Student: The target is a GP-PDE domain-containing protein from Helicobacter.

Target sequence: MIIIGYYPIVSESFSKISDIEGIDNTQGLVWFDSSDDKMFFLSRFCLQNNVPYAVKIENIKDLLIYANLKAKYVLLQKSPEKYQKIAETYLLDTKILYIIEEIEEIEEIAKMGIDGVIFEQVLC

Starting minibinder: MTQRERDAINIFRTAISYLRKGRIKQKYSLPLAELIREFAEEMMAVSTLPEFPELLAQLLELVAKFEEEKANQ

In silico complex, binder last:
Amino acid sequence: MIIIGYYPIVSESFSKISDIEGIDNTQGLVWFDSSDDKMFFLSRFCLQNNVPYAVKIENIKDLLIYANLKAKYVLLQKSPEKYQKIAETYLLDTKILYIIEEIEEIEEIAKMGIDGVIFEQVLC
Amino acid sequence: MTQRERDAINIFRTAISYLRKGRIKQKYSLPLAELIREFAEEMMAVSTLPEFPELLAQLLELVAKFEEEKANQ
């Protein structure tokens, strides 16, 4: 299970962007809300330039689209088990990160077989 | 105008502004200009708005500028 944002585990930092200007931080993984990715401009730029990125999504359609656009992660707030089943069915390389607030949530999420968790504070 | 046309124009104008003001890392300047050129050509295939040929002309100027700067490194 991938765990992002919990000491003592060394994990990636994340840098939020809302437009192309924000793609200047090589120390943090670029991430954005899918609603900010108009015409898939941000995701296409990242793909073409080999910039690893994550995207916060709200529906299963976007999981399938962003997996085809080689997103490293998708970030979820709801129903991670539904998304995980689809990702496993189609053998997606994109990993699912469920957004959590407390370490106590990990055991339940692990029992669902979710790829990973990310602490909400990492996305701030 | 459609929402697609509005979104495309906003993306193009914003990106051109950033390129002209040097707000994009040098390693991304030419790749960004090329991607926006591709988007402009895609929009010109489905839209008759005069903004797209005008923006394409501005993008070609920027591409030529960045190619010249790269050649002089």
């Amino acid at each position: 299970m991938i765990i992002i944002g919990y000491y003592p585990i060394v994990s990636e930092s994340f840098s939020k962007i809302s437009d192309i200007e924000g793609i200047d931080n090589t120390q943090g993984l670029v991430w954005f809300d899918s609603s900010d990715d108009k015409m898939f401009f941000l995701s296409r730029f990242c793909l073409q330039n080999n910039v690893p990125y994550a995207v916060k999504i709200e529906n299963i359609k976007d999981l399938l689209i962003y997996a085809n656009l080689k997103a490293k992660y998708v970030l979820l707030q709801k129903s991670p088990e539904k998304y995980q089943k689809i990702a496993e069915t189609y053998l997606l390389d994109t990993k699912i990160l469920y957004i959590i607030e407390e370490i106590e949530e990990i055991e339940e999420i692990a029992k669902m077989g979710i790829d990973g968790v990310i602490f909400e504070q990492v996305l701030c | 105008m459609t929402q697609r046309e509005r979104d495309a124009i906003n993306i193009f104008r914003t990106a051109i502004s950033y390129l002209r003001k040097g707000r994009i890392k040098q390693k991304y300047s030419l790749p960004l200009a090329e991607l926006i050129r591709e988007f402009a050509e895609e929009m010109m295939a489905v839209s008759t708005l005069p903004e797209f040929p005008e923006l394409l002309a501005q993008l070609l100027e920027l591409v030529a500028k960045f190619e010249e700067e790269k050649a002089n490194q």

Tutor: All structures and outcomes here are computed predictions, untested by experiment.

Student: Is the binder variant R4W+K25M predicted to improve on the start?

Tutor: No, it is a step backward. W4 rests against target M39 as the arginine did, and M25 stays against target D24, adding a backbone hydrogen bond. However, binder A8, I24 and F39 lose contact with target M39, E21 and F41, respectively. Those losses may explain the result, but neither substitution can be blamed alone.

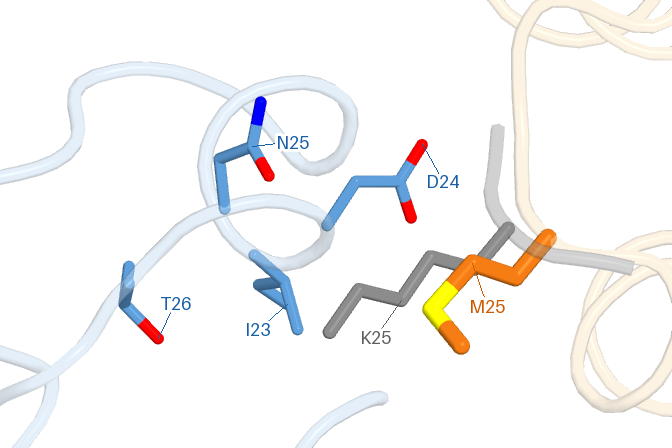
Binder K25M beside target I23, D24, N25 and T26, with the old side chain gray, the new one orange and target residues blue. In every panel, a dashed line is a polar contact in that particular model; the text goes by what most predictions agree on, which may be fewer bonds.

Student: Is predicted binding preserved, improved or reduced after Y18R?

Tutor: Reduced. Y18, in the binder's first helix, hydrogen-bonds to target D19 and lies against D19, I20 and E21. Arginine makes salt bridges to both acids but packs only against E21, and the nearby binder loop loses some packing too. Matching the charges apparently cannot replace the ring's broad contact.

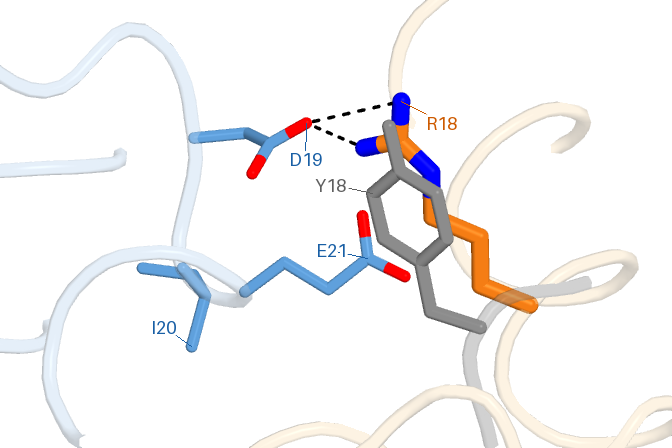
Binder Y18R beside target D19, I20 and E21.

Student: Is I11L+E38N expected to bind more tightly or more loosely?

Tutor: More loosely. I11, in the binder's first helix, touches target K38, M39 and F41, whereas leucine reaches only F41. In the second helix, N38 gives up the glutamate's faint contact with target R44 and Q48. Either change could contribute.

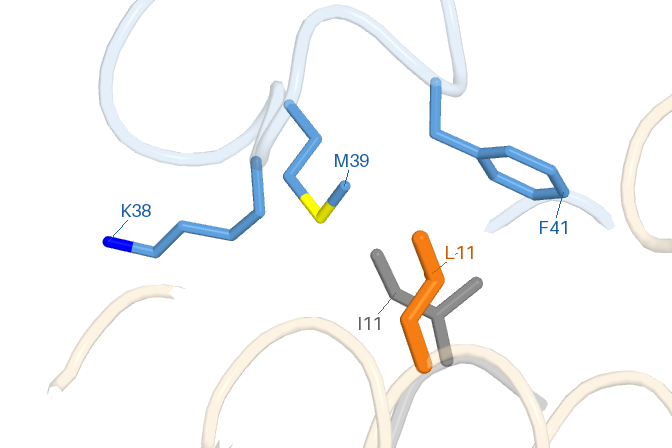
Binder I11L beside target K38, M39 and F41.

Student: Does I11V+Y28F bring a predicted improvement?

Tutor: No, it is roughly equal, so the start remains the current lead. V11 keeps only target F41, which binder A15 now also touches. In the second helix, F28 retains the tyrosine's contacts with target I23 and F45 but loses N49. That suggests the ring matters more than its hydroxyl.

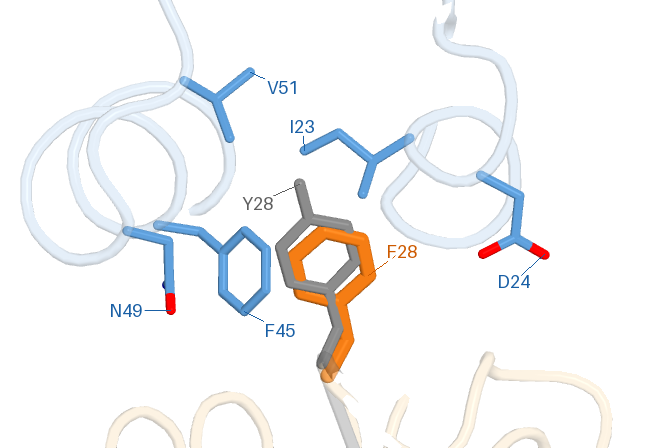
Binder Y28F near target I23, F45 and N49.

Student: What happens to modelled binding with F39V?

Tutor: It improves, and this variant becomes the current lead. F39, in the binder's second helix, lies against target M39, F41 and R44. Valine keeps the two hydrophobic partners and leaves the arginine. A compact side chain may fit this spot more comfortably.

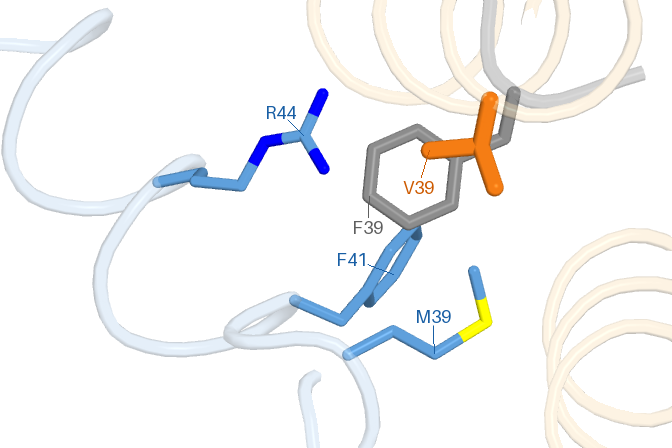
Binder F39V beside target M39, F41 and R44.

Student: Does adding A15N make the current lead a tighter or looser binder in the prediction?

Tutor: Far looser. A15, in the binder's first helix, has no consistent target contact, yet with asparagine the binder cannot be placed reliably. The position lies near target F41, so a larger, polar group may be hard to accommodate, though there are no new contacts to confirm that.

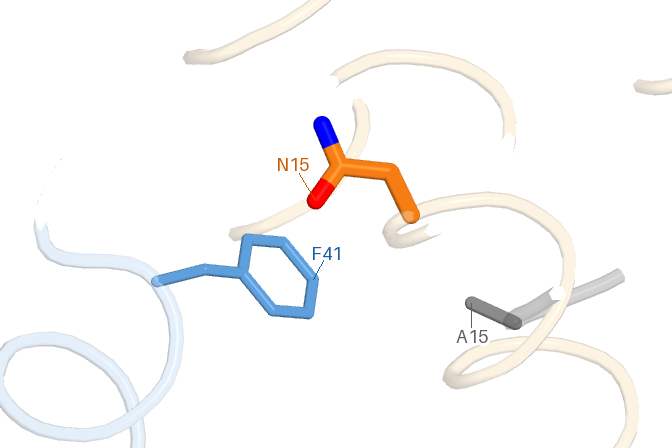
Binder A15N, laid onto the earlier design's pose, near target F41.

Student: Would L35W be expected to beat the current lead?

Tutor: No, it falls far behind. L35, in the binder's second helix, nestles against target F41, R44 and F45. With tryptophan, no dependable bound arrangement emerges. Both side chains are hydrophobic, so the likely problem is the bulk of the double ring.

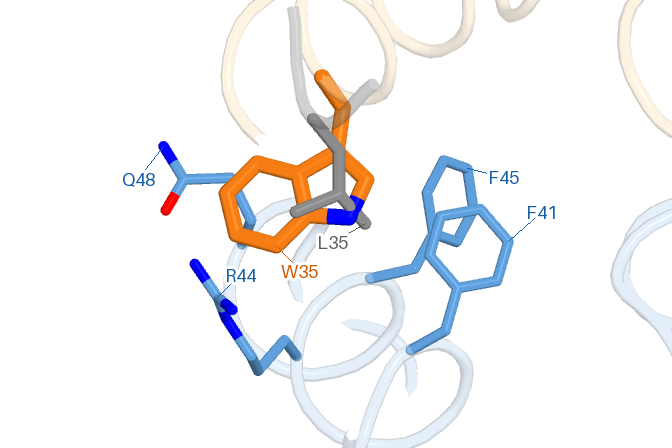
Binder L35W near target F41, R44, F45 and Q48.

Student: Does L59I preserve, improve or reduce computed binding?

Tutor: It improves it, and joins F39V in the current lead. Neither side chain has a lasting target contact from this position in the third helix. Elsewhere, binder K25 trades a backbone hydrogen bond for a salt bridge with target D24, while binder I24 and L35 lose contact with target I20 and R44, respectively. These shifts do not clearly explain the gain.

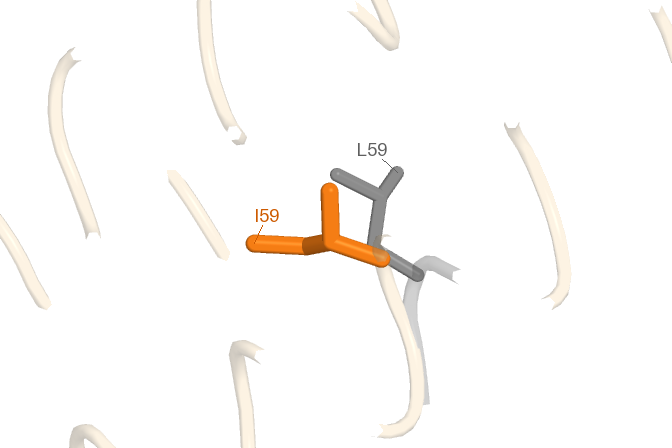
Binder L59I, with no target residue close enough to draw.

Student: Is I11V+Y28L predicted to be tighter or looser than the current lead?

Tutor: Much looser. V11 again loses target K38 and M39. Binder Y28 spans target I23, F45, N49 and V51, whereas leucine touches only D24 and F45. Since valine was tolerated alongside F28, losing the ring seems important, although that comparison involves an earlier lead.

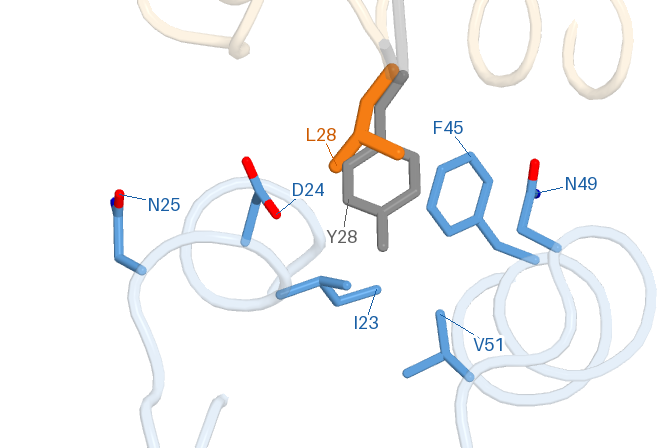
Binder Y28L near target I23, D24, F45, N49 and V51.

Student: Is E42L an improvement in the prediction?

Tutor: No, it is a large step backward. E42, in the binder's second helix, forms a salt bridge with target R44, while uncharged leucine finds no regular partner. Binder K25 also loses its salt bridge to target D24, and binder E38 its hydrogen bond to target Q48. The charge pair at position 42 may help position the wider interface.

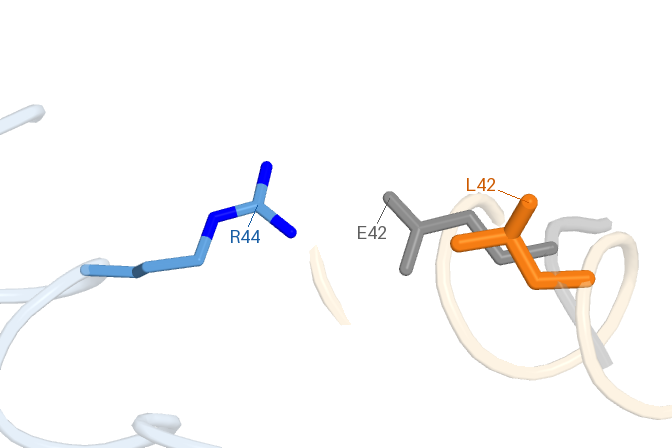
Binder E42L near target R44.

Student: How does predicted binding fare with Y28L alone?

Tutor: It is reduced. Leucine keeps only target F45 among the tyrosine's partners, and binder K25 loses its salt bridge to target D24. The drop is smaller than with I11V+Y28L on the same lead, which suggests that shortening binder I11 has its own cost, at least once the ring is gone.

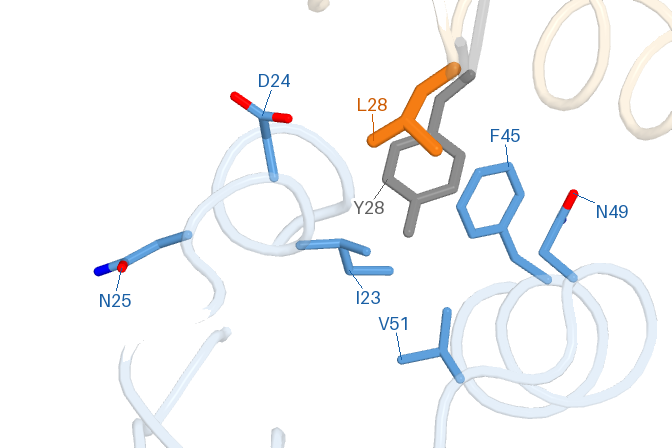
Binder Y28L beside target I23, F45, N49 and V51.

Student: Is modelled binding tighter or looser with L32M+L35K?

Tutor: Far looser. In the binder's second helix, M32 keeps the leucine's contacts with target I20, F41 and F45. K35 still lies against both phenylalanines and gains a hydrogen bond to target Q48, but it brings a positive charge close to target R44. Repulsion is a plausible cause, though this step does not separate the substitutions.

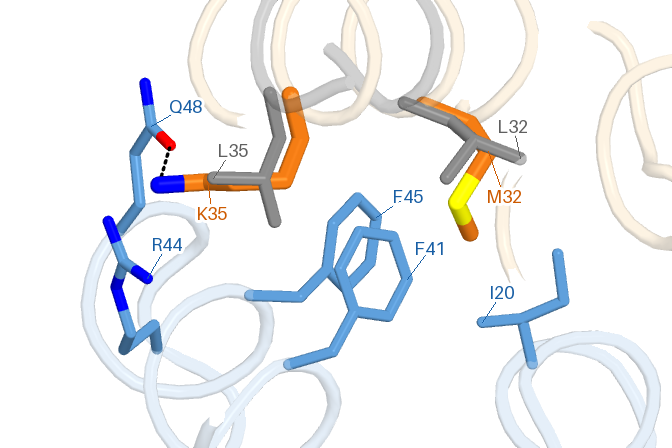
Binder L32M+L35K near target I20, F41, R44, F45 and Q48.

Student: Is K25S+E34R predicted to improve on the current lead?

Tutor: Yes, and both substitutions are carried forward. In the binder's loop, K25 leans on target D24 and forms a salt bridge with it. Serine instead hydrogen-bonds to that aspartate, including through backbone. Binder I24 and P31 also gain contact with target E21 and F45, respectively. Position 34, in the second helix, has no consistent target contact before or after. A better-seated loop may explain the gain, but R34 could contribute.

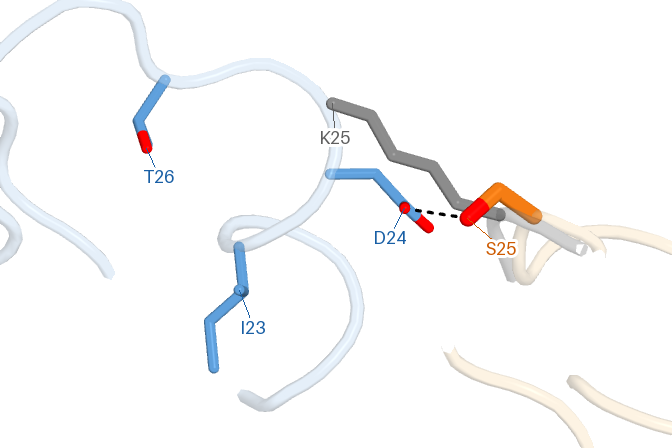
Binder K25S beside target I23, D24 and T26.

Student: Is computed binding preserved, improved or reduced by Y18H+E42Q?

Tutor: Reduced. Histidine touches only target E21, giving up D19 and I20, while neutral glutamine merely grazes target R44 where there was a salt bridge. Binder R23 also loses its salt bridge to target E21. Both sites lose contacts, so the cost may be shared.

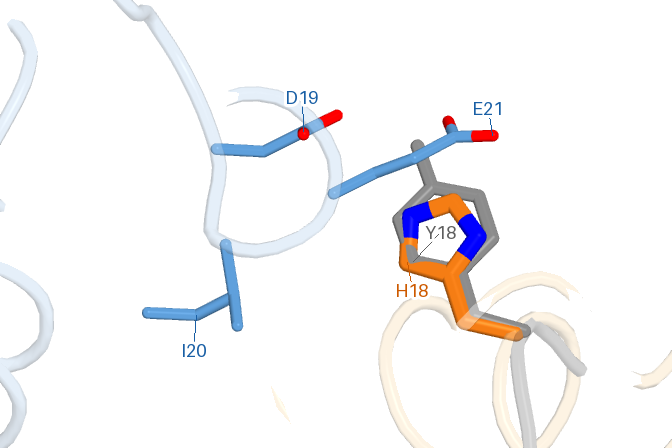
Binder Y18H beside target D19, I20 and E21.

Student: Should we expect Y28Q to bind more tightly or more loosely?

Tutor: Much more loosely. Glutamine touches target D24 and F45 but loses I23, N49 and V51. A flexible, polar side chain seems a poor replacement for a ring on this largely hydrophobic patch.

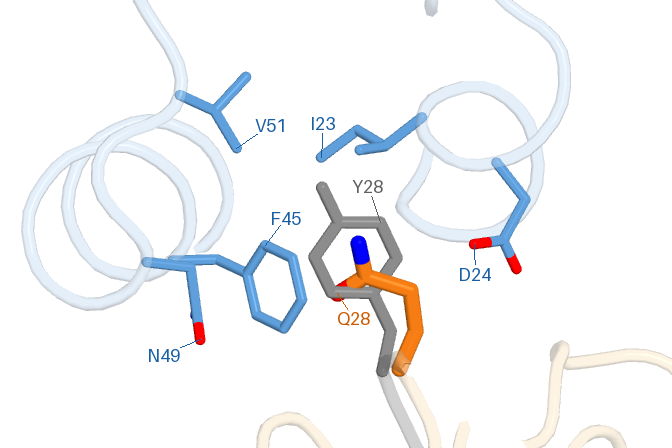
Binder Y28Q near target I23, D24, F45, N49 and V51.

Student: Does the prediction put L32V+L35G ahead of the current lead?

Tutor: No, behind it. V32 keeps target I20 and F45 but no longer reaches F41. G35, lacking a side chain, loses target F45 and only brushes F41. Thinner coverage of these rings probably hurts, and glycine may also destabilize the helix.

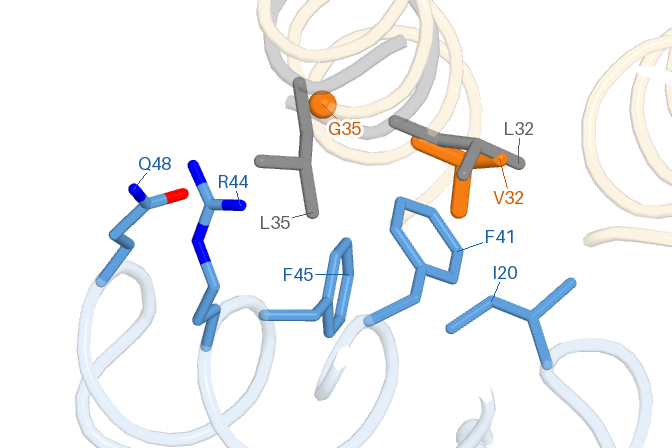
Binder L32V+L35G near target I20, F41 and F45.

Student: Which design comes out best overall?

Tutor: The one carrying K25S+E34R+F39V+L59I. It is predicted to be far better than the start, and its interface is modelled with confidence.

Its sequence: MTQRERDAINIFRTAISYLRKGRISQKYSLPLARLIREVAEEMMAVSTLPEFPELLAQILELVAKFEEEKANQ

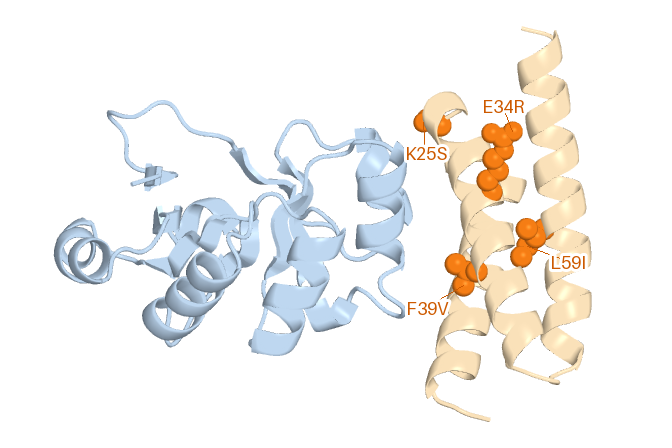
The whole final complex, with the target pale blue, the binder pale orange and side chains that differ from the start as orange spheres.

Student: What does this target want from a binder?

Tutor: The predictions favor moderately sized hydrophobic side chains over target I20, M39, F41 and F45, supplied by binder I11, L32, L35, I36 and V39. They also favor tyrosine at binder position 18, against target D19, I20 and E21, and an aromatic ring at 28, against target I23 and F45.

Around that core, they favor binder E38 and E42 pairing with target R44, binder R23 pairing with target E21, and binder S25 hydrogen-bonding to target D24, though serine's benefit is seen only together with R34. Away from the interface, isoleucine is preferred at binder position 59, for unclear reasons.

On the binder, the predictions argue against asparagine at 15, tryptophan at 35, losing the tyrosine at 18 or the ring at 28, and removing the negative charge at 42. Paired substitutions also caution against lysine or glycine at 35 and against replacing I11.